Target, 7,8-dihydroneopterin aldolase/epimerase/oxygenase from an unclassified Nitratiruptor: MEYTIRLEQLYFDAIIGILPQERSNPQPLEIFLEVVYEKKEDFVDYALLETLILHHFQERRFQLLEEALEETLFLIKKRFPSVKKATMRIKKPTILSHCVPSVSLSLNFS

Starting design, a 75-residue minibinder: GRRRRRRRRRRSLSLSPNYKDDNDGNVSYHLTYTFEVRDDVTDDEALIEEIRRMLKEGTFPELPAKRFRIKYTDE

Predicted structure:
Amino acid sequence: MEYTIRLEQLYFDAIIGILPQERSNPQPLEIFLEVVYEKKEDFVDYALLETLILHHFQERRFQLLEEALEETLFLIKKRFPSVKKATMRIKKPTILSHCVPSVSLSLNFS
Amino acid sequence: GRRRRRRRRRRSLSLSPNYKDDNDGNVSYHLTYTFEVRDDVTDDEALIEEIRRMLKEGTFPELPAKRFRIKYTDE
């Protein structure tokens, strides 16, 4: 049976980006994640997904948003092999004055 | 005026690379860049200049501006 789990607005501060001020100053991020999976025995735990994302971002101190998206979605697939599709969006709400930039990545593992 | 409907519509600029179907596997890959315009912004020239300056100064150094068209939409 196929299930969808969504983290709509996960907020945390992280070191991410290539600018000098980004390398030394955490910035707030807003994360969206949608995971579609085939349930065999257990549901995917949303709290485990949140912890995994937070830990990975804190540990990796990513430079590129594309890198963060790719590595995190493949990590999720590795930890939860039943995942069929995943979409993540990362917003940087505070970096620009006139707009909020974001990057999203959708992967279909089928 | 008809402010309530127009004020709820968001303006954004989006860049999407060509869809890549990886011939090394069955993983499909879709990447999108979006710039959500803040509600209080009325100067489109200042907005575009900020985006250009940030791209030029390397805020988004992997954003392939030369390969994509920026689409300006009222969402």
């Amino acid at each position: 049976m196929e299930y969808t789990i969504r983290l709509e607005q996960l907020y945390f501060d992280a070191i991410i980006g290539i600018l000098p001020q980004e390398r030394s100053n955490p910035q707030p991020l807003e994360i969206f994640l949608e995971v579609v999976y085939e349930k065999k025995e257990d549901f995917v735990d949303y709290a485990l997904l949140e912890t995994l994302i937070l830990h990975h971002f804190q540990e990796r101190r990513f430079q590129l948003l594309e890198e963060a998206l790719e590595e995190t979605l493949f990590l999720i697939k590795k930890r939860f092999p039943s995942v069929k599709k995943a979409t993540m969006r990362i917003k940087k709400p505070t970096i620009l004055s006139h707009c909020v930039p974001s990057v999203s990545l959708s992967l279909n593992f089928s | 005026g008809r402010r309530r409907r127009r004020r709820r519509r968001r303006r954004s600029l989006s860049l999407s690379p060509n869809y890549k179907d990886d011939n090394d596997g069955n993983v499909s890959y879709h990447l999108t860049y979006t710039f959500e315009v803040r509600d209080d912004v009325t100067d489109d020239e200042a907005l575009i200049e900020e985006i250009r300056r940030m791209l030029k100064e390397g805020t988004f150094p992997e954003l392939p501006a030369k390969r994509f068209r920026i689409k300006y939409t009222d969402e």

The site ran along the target strand from Val100 to Asn108, which paired backbone to backbone with the binder's second strand. At one end, binder Arg38 and the binder's helix gathered around the target loop carrying His98. Beside the strand, binder Tyr33 and Tyr29 reached Glu66 and Glu70 on a target helix. All structures and outcomes here were computed from models of the interface, not measured.

The predicted affinity conferred by T34H, A46D, F60Y and E62K about equalled that of the starting design. Binder His34 kept the backbone pairing with target Ser102 and added contact with target Arg89, while the replacements at loop positions 60 and 62 gave up packing against target Pro101 and Leu64. The starting sequence remained the working design.

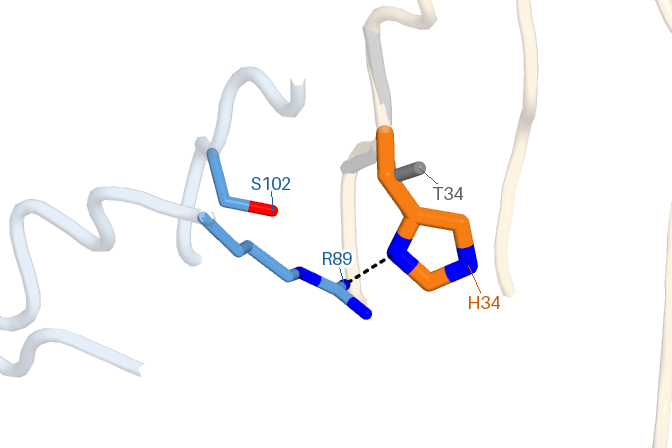
T34H beside target Arg89 and Ser102, with the old side chain gray, the new one orange and target residues blue. The close-ups each come from a single predicted structure, whose polar contacts are dashed; the description keeps to bonds found in a majority of the models.

The S28T, T32I, E36F, R38S mutant was predicted to lose affinity. Strand pairing survived, but binder Phe36 could not form the glutamate's salt bridge to target Lys91. Binder Ser38 also lacked the arginine's reach, losing side-chain hydrogen bonds to the target loop's backbone. Either loss may have contributed.

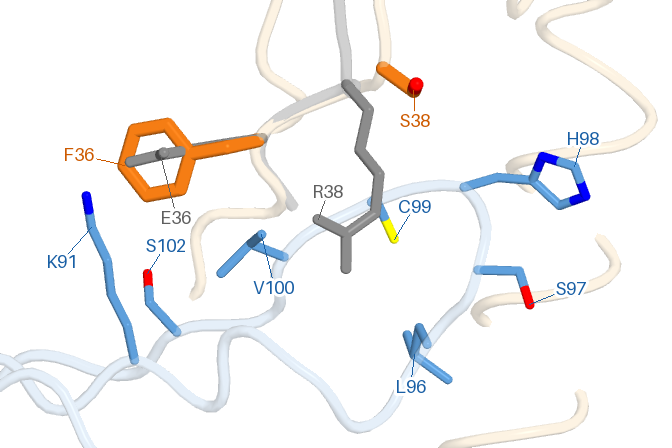
R38S and E36F with target Lys91 and Leu96 through Val100.

With T32V, E57Q and T59H, modelled affinity rose above that of the working design. Binder His59 rested against target Leu19, which the threonine had only grazed. Binder Val32, a residue type well suited to strands, kept the pairing with target Ser104. No replacement could be credited alone, and all three were carried forward.

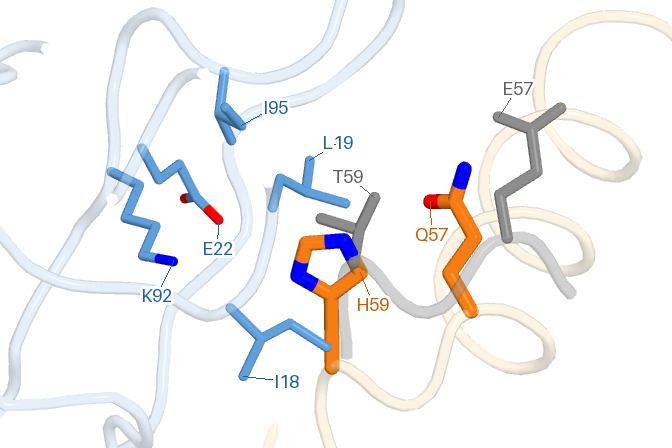
T59H and E57Q near target Ile18 and Leu19.

Together, Y33E, R38M and F60L strongly disfavored predicted binding. The mutant could not be placed reliably on the target, so its contacts were unknown. Binder Tyr33 had packed against target Val103 and hydrogen-bonded to target Glu66. A glutamate there would remove the ring and face a like charge, a plausible cause.

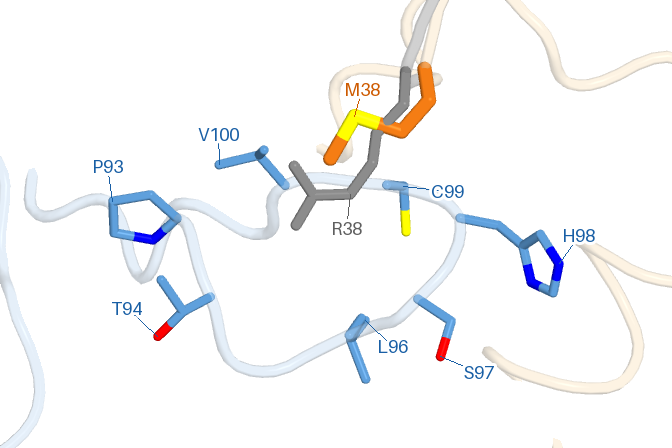
R38M at the target stretch from Pro93 to Val100.

The replacements V27I, A46K, E50V and E62D greatly decreased computed affinity. In the binder's helix, Glu50 had hydrogen-bonded to target His98 and to the backbone of target Ser97 and His98, whereas valine could only lie against the histidine. Binder Ile27 also lost the contacts with target Leu107 and Phe109, so both ends of the interface may have suffered.

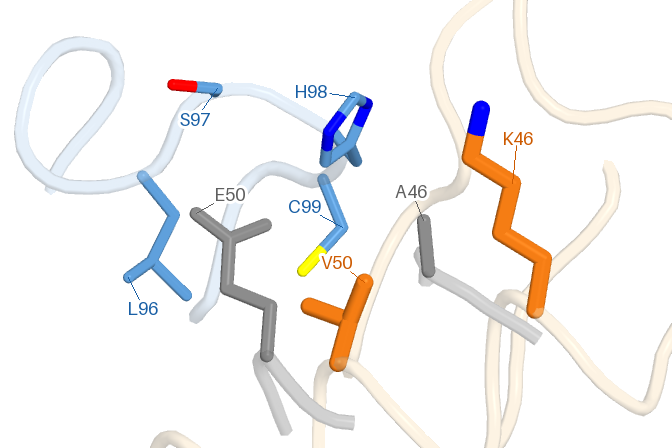
E50V and A46K beside target Leu96 through Cys99.

The next mutant carried H30F, L31K and V41L, and its predicted hold was looser. Binder Lys31 gained a salt bridge to target Glu70, but binder Tyr29 stopped packing on that glutamate, and binder Glu50 lost a hydrogen bond to target His98. The new charge pair apparently did not repay the disturbance.

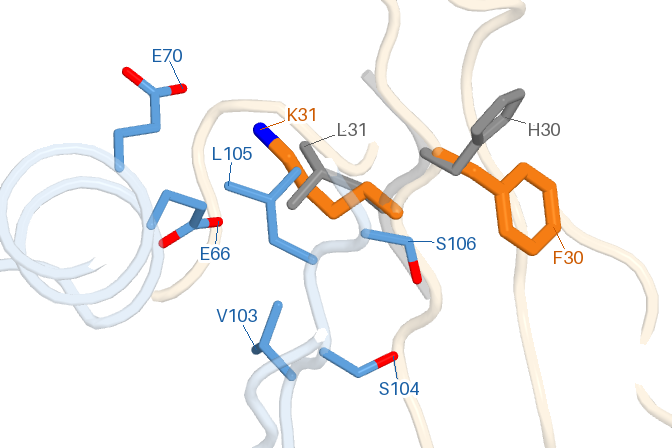
L31K and H30F with target Glu66, Glu70 and Val103 through Ser106.

The affinity computed for Y33E, F35K and H59N trailed far behind the working design's, and no dependable bound arrangement emerged. Binder Tyr33 and Phe35 had covered target Val103, Pro101 and Cys99. Charged side chains probably suited this largely nonpolar surface poorly, although the contact between binder His59 and target Leu19 was also at stake.

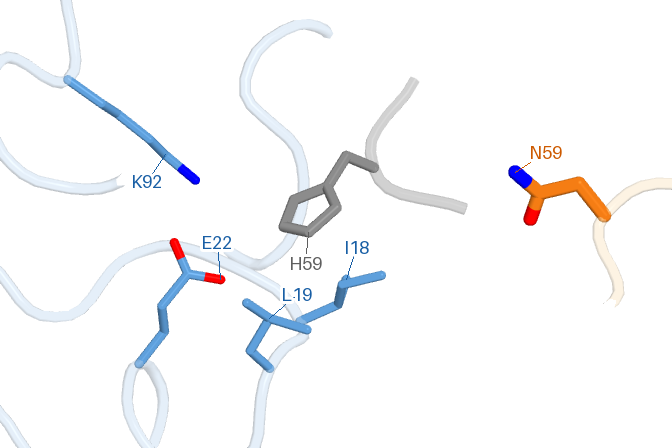
H59N laid onto the earlier design's pose, near target Ile18 and Leu19.

The S28Q, E36M, R38I, E62Q mutant was expected to lose affinity. Binder Met36 gave up the salt bridge to target Lys91, and binder Ile38 offered the target loop no side-chain hydrogen bonds. Binder Val41, Ala46 and Leu47 all came away from target His98, suggesting a poorer fit around that residue.

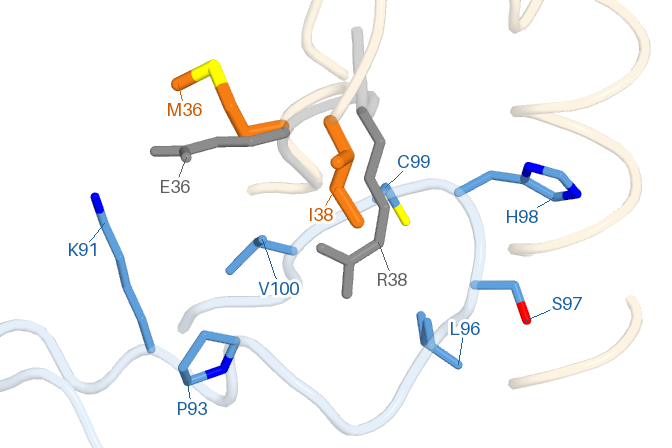
R38I and E36M with target Lys91, Pro93 and His98.

With Y33E, E36D, V41A and E50H, predicted affinity sank far below that of the working design. Again the binder's placement was too uncertain to read contacts from. All three mutants with this result shared Y33E, which pointed to binder Tyr33 as an anchor, though it was never replaced alone.

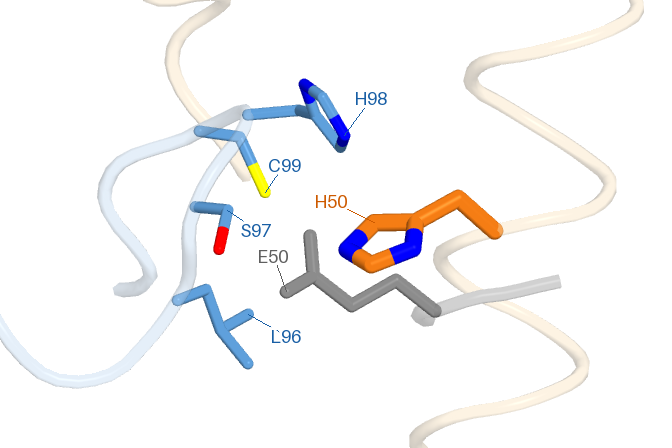
E50H beside target Leu96 through Cys99.

S28P, Y29A and H30T had a roughly neutral influence on modelled binding. Binder Ala29 lost the tyrosine's hydrogen bond to target Glu70 and most of its packing on target Leu105 and Leu107. The neighboring backbone pairing held, however, and binder Tyr19 came to rest on target Leu105, perhaps compensating. The working design was unchanged.

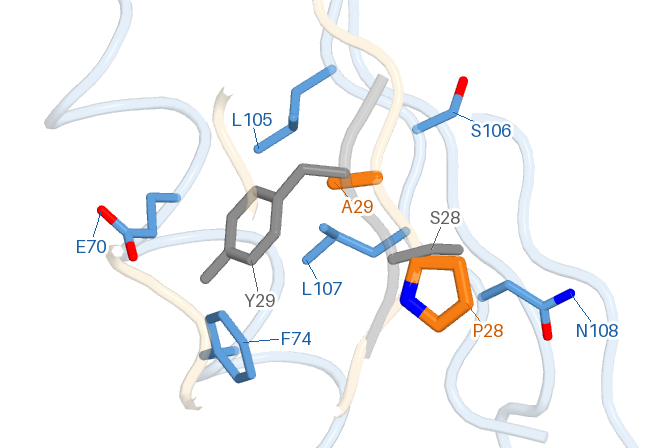
Y29A and S28P with target Glu70 and Leu105 through Asn108.

The replacements E36Q, V41T and A46W decreased predicted affinity. Binder Gln36, similar in size to glutamate but uncharged, lost the salt bridge to target Lys91. Binder positions 41, 46 and 47 also ceased to pack on target His98, possibly because tryptophan was too bulky for that cluster.

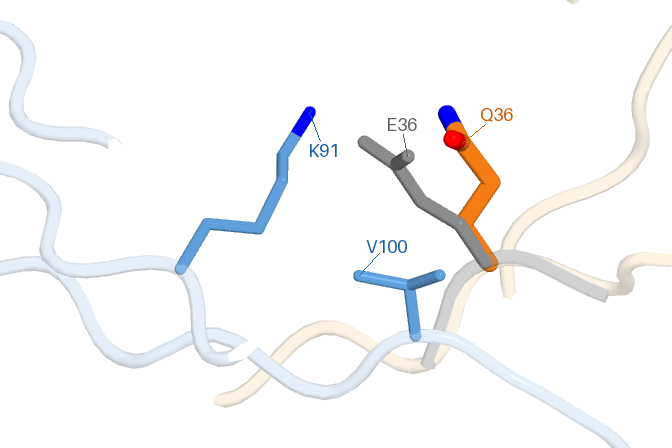
E36Q with target Lys91 and Val100.

N23L, Y29A and A46D left the computed hold neither tighter nor looser, and were not kept. Binder Leu23 only brushed target Glu70, Phe74 and Leu107, while binder Asp46 still lay against target His98. Once more, a mutant lacking the ring of binder Tyr29 showed no evident net cost.

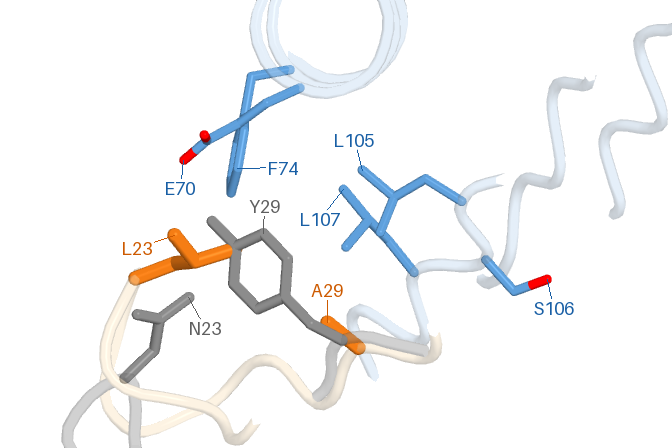
Y29A and N23L near target Glu70, Phe74 and Leu107.

The predicted affinity conferred by Y29N, R38K, E50D and Q57R trailed that of the working design. The side chain of binder Lys38 bonded to the target backbone only at Leu96, where arginine had also reached Pro93 and Ser97. Binder Asp50 kept a bond to target His98 but lost those to the loop's backbone. Farther along, binder Ser28 came unpaired from target Asn108.

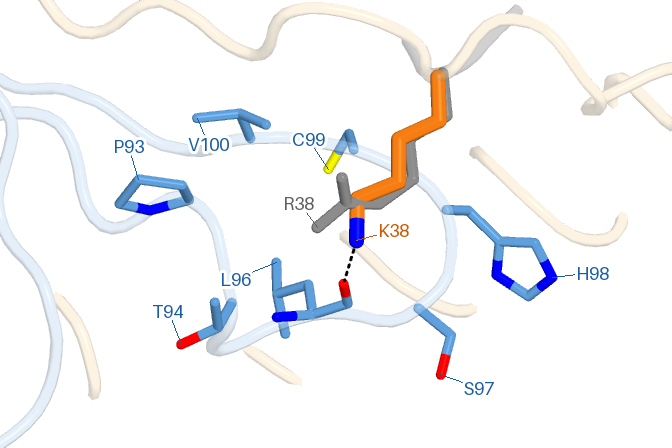
R38K with target Pro93, Leu96, Ser97 and His98.

The V27T, E36D, R38M mutant was predicted to keep about the same affinity, and was not adopted. Binder Asp36 preserved the salt bridge to target Lys91. Binder Met38 lost the arginine's side-chain hydrogen bonds but lay along target Ser97, His98 and Cys99. Those bonds therefore seemed dispensable in this setting, and R38M looked unlikely to explain the earlier large loss alongside Y33E.

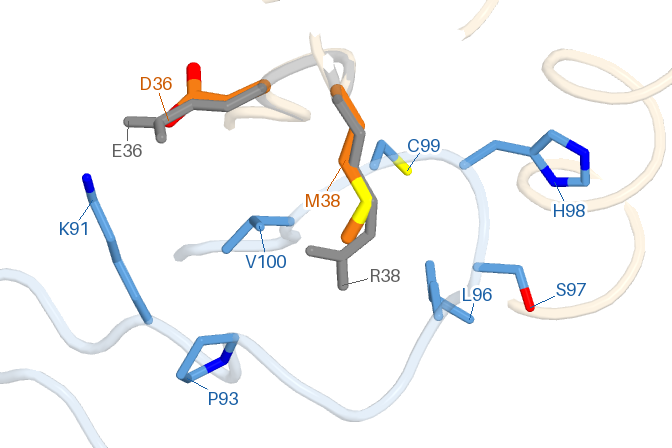
R38M and E36D with target Lys91 and Leu96 through Val100.

With V32R, L47T, E50L and P61S, modelled affinity fell below that of the working design. Binder Leu50 made no lasting target contact, and binder Thr47 only skimmed target His98, where leucine had packed against both His98 and Cys99. As with valine, a nonpolar side chain at binder position 50 could not supply the glutamate's hydrogen bonds, a likely part of the loss.

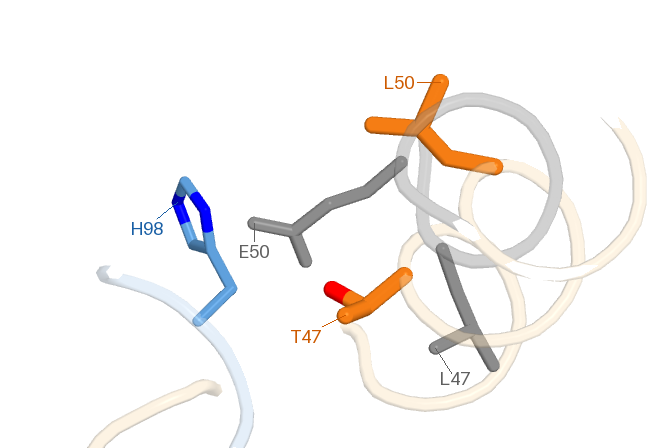
E50L and L47T beside target His98, with the old binder laid onto the new pose.

Together, D21A, M54F, G58S and H59G favored predicted binding. Binder Phe54 covered target Leu96 and Pro101 as methionine had, possibly more snugly with its rigid ring. Binder Gly59 gave up target Leu19 but made a backbone hydrogen bond to target Glu66, and binder Gln57 settled against target Ile18. All four replacements entered the working design.

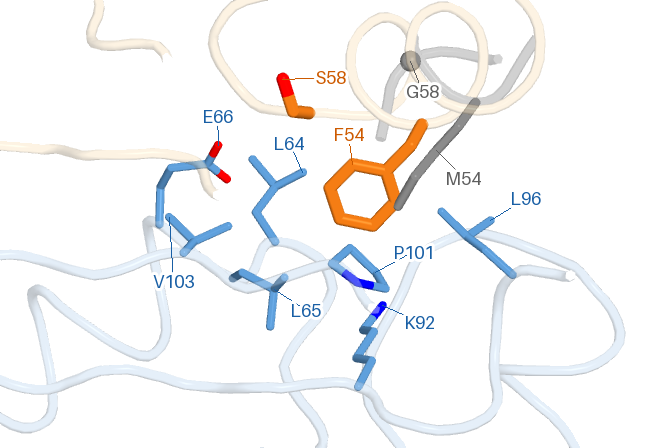
M54F and G58S with target Leu64, Glu66, Leu96 and Pro101.

The replacements L31I, R38Q, I51S and Q57Y sharply decreased computed affinity. Binder Ile31 touched only target Val103, where leucine had also reached Glu66 and Leu105. Binder Gln38 lost the side-chain bonds to the target loop and the packing on target His98, and the bond from binder Gly59 to target Glu66 disappeared. The losses were too scattered to assign to one replacement.

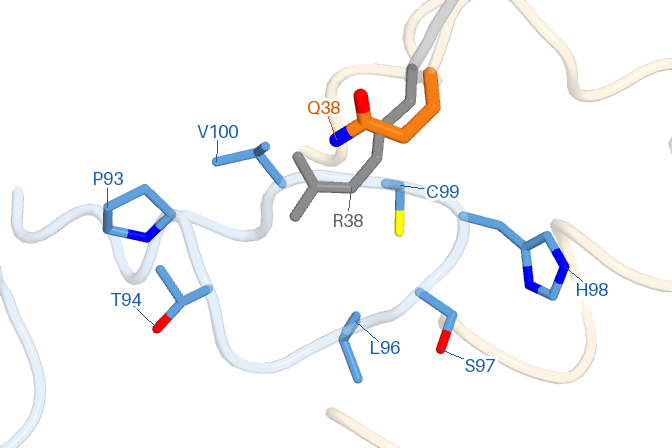
R38Q with target Pro93 and Leu96 through Val100.

The next mutant combined Y29A, E36D, E50D and G59A, and its predicted hold was tighter. Binder Ala59 kept the backbone bond to target Glu66 and added packing there. Binder Tyr19 took over Tyr29's contacts with target Glu70 and Leu105, perhaps using the vacated room, and binder Ala21 met target Phe74. This time binder Asp50 retained the bonds to the target loop's backbone, though binder Asp36 made no salt bridge. All four were carried forward.

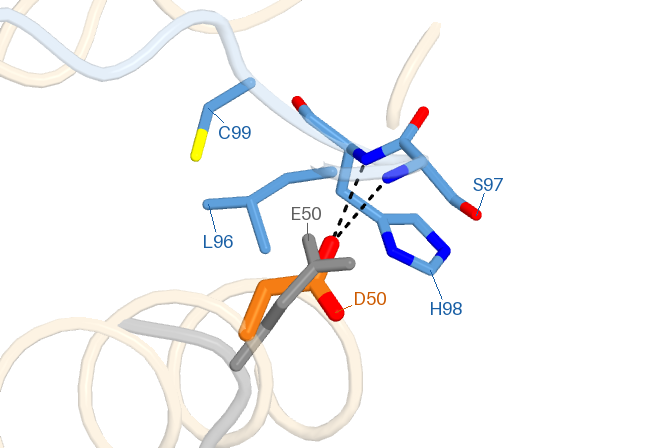
E50D beside target Leu96 through Cys99.

The affinity predicted for D36E, A46R, D50N and R53K about matched that of the working design, which was retained. Binder Glu36 restored the salt bridge to target Lys91. Binder Asn50 lost the bond to the side chain of target His98 but kept those to the target backbone, suggesting that hydrogen bonding mattered more than charge at this position.

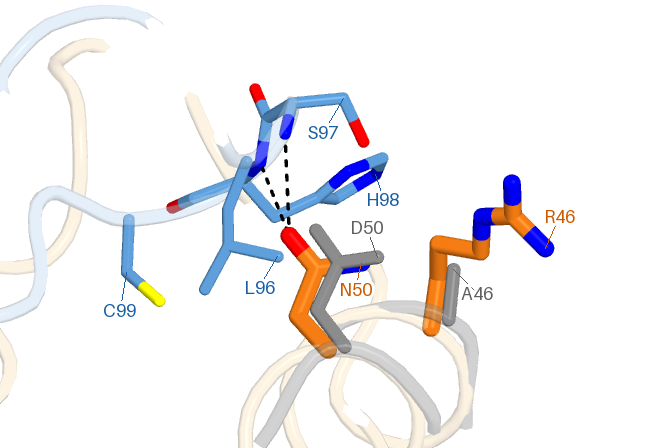
D50N and A46R beside target Leu96 through Cys99.

The best design overall carried D21A, Y29A, T32V, E36D, E50D, M54F, E57Q, G58S and T59A relative to the start. It was predicted to bind far better than the starting design, with a confidently modelled interface.

Final design: GRRRRRRRRRRSLSLSPNYKADNDGNVSAHLVYTFDVRDDVTDDEALIEDIRRFLKQSAFPELPAKRFRIKYTDE

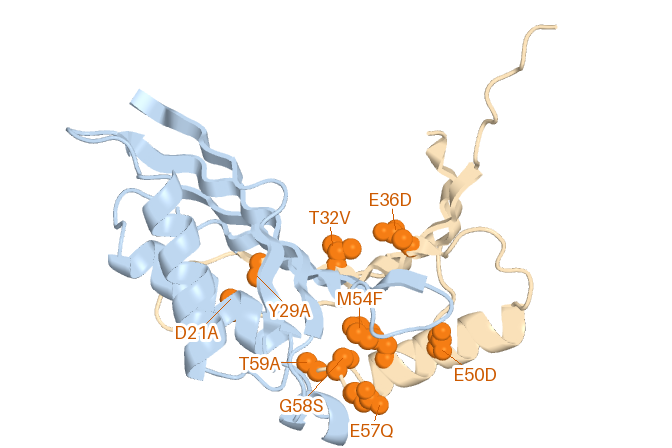
The whole final complex, with the target pale blue, the binder pale orange and side chains that differ from the start as orange spheres.

Taken together, the predictions favored a binder strand paired with target Val100 to Asn108, with binder Leu31, Tyr33 and Phe35 covering the adjacent nonpolar surface and the tyrosine bonding to target Glu66. At the target's His98 loop, they favored a hydrogen-bond acceptor at binder position 50 (Glu, Asp or Asn), a long side chain at 38 (Arg, with Met tolerated) and packing from binder Val41 and Leu47. An acidic residue at binder position 36 seemed preferred near target Lys91, even though the salt bridge did not always form.

Predicted gains came in groups of replacements that included Phe at binder position 54, against a hydrophobic patch, and small residues at 59, whose backbone bonded to target Glu66. Alanines at binder positions 21 and 29 accompanied new contacts with target Glu70 and Phe74.

Because replacements were always made together, the cautions remain inferences. The predictions argued most strongly against glutamate at binder position 33, and also against lysine at 31 or 35, uncharged residues at 36, nonpolar residues at 50, and changes that pulled the binder away from target His98.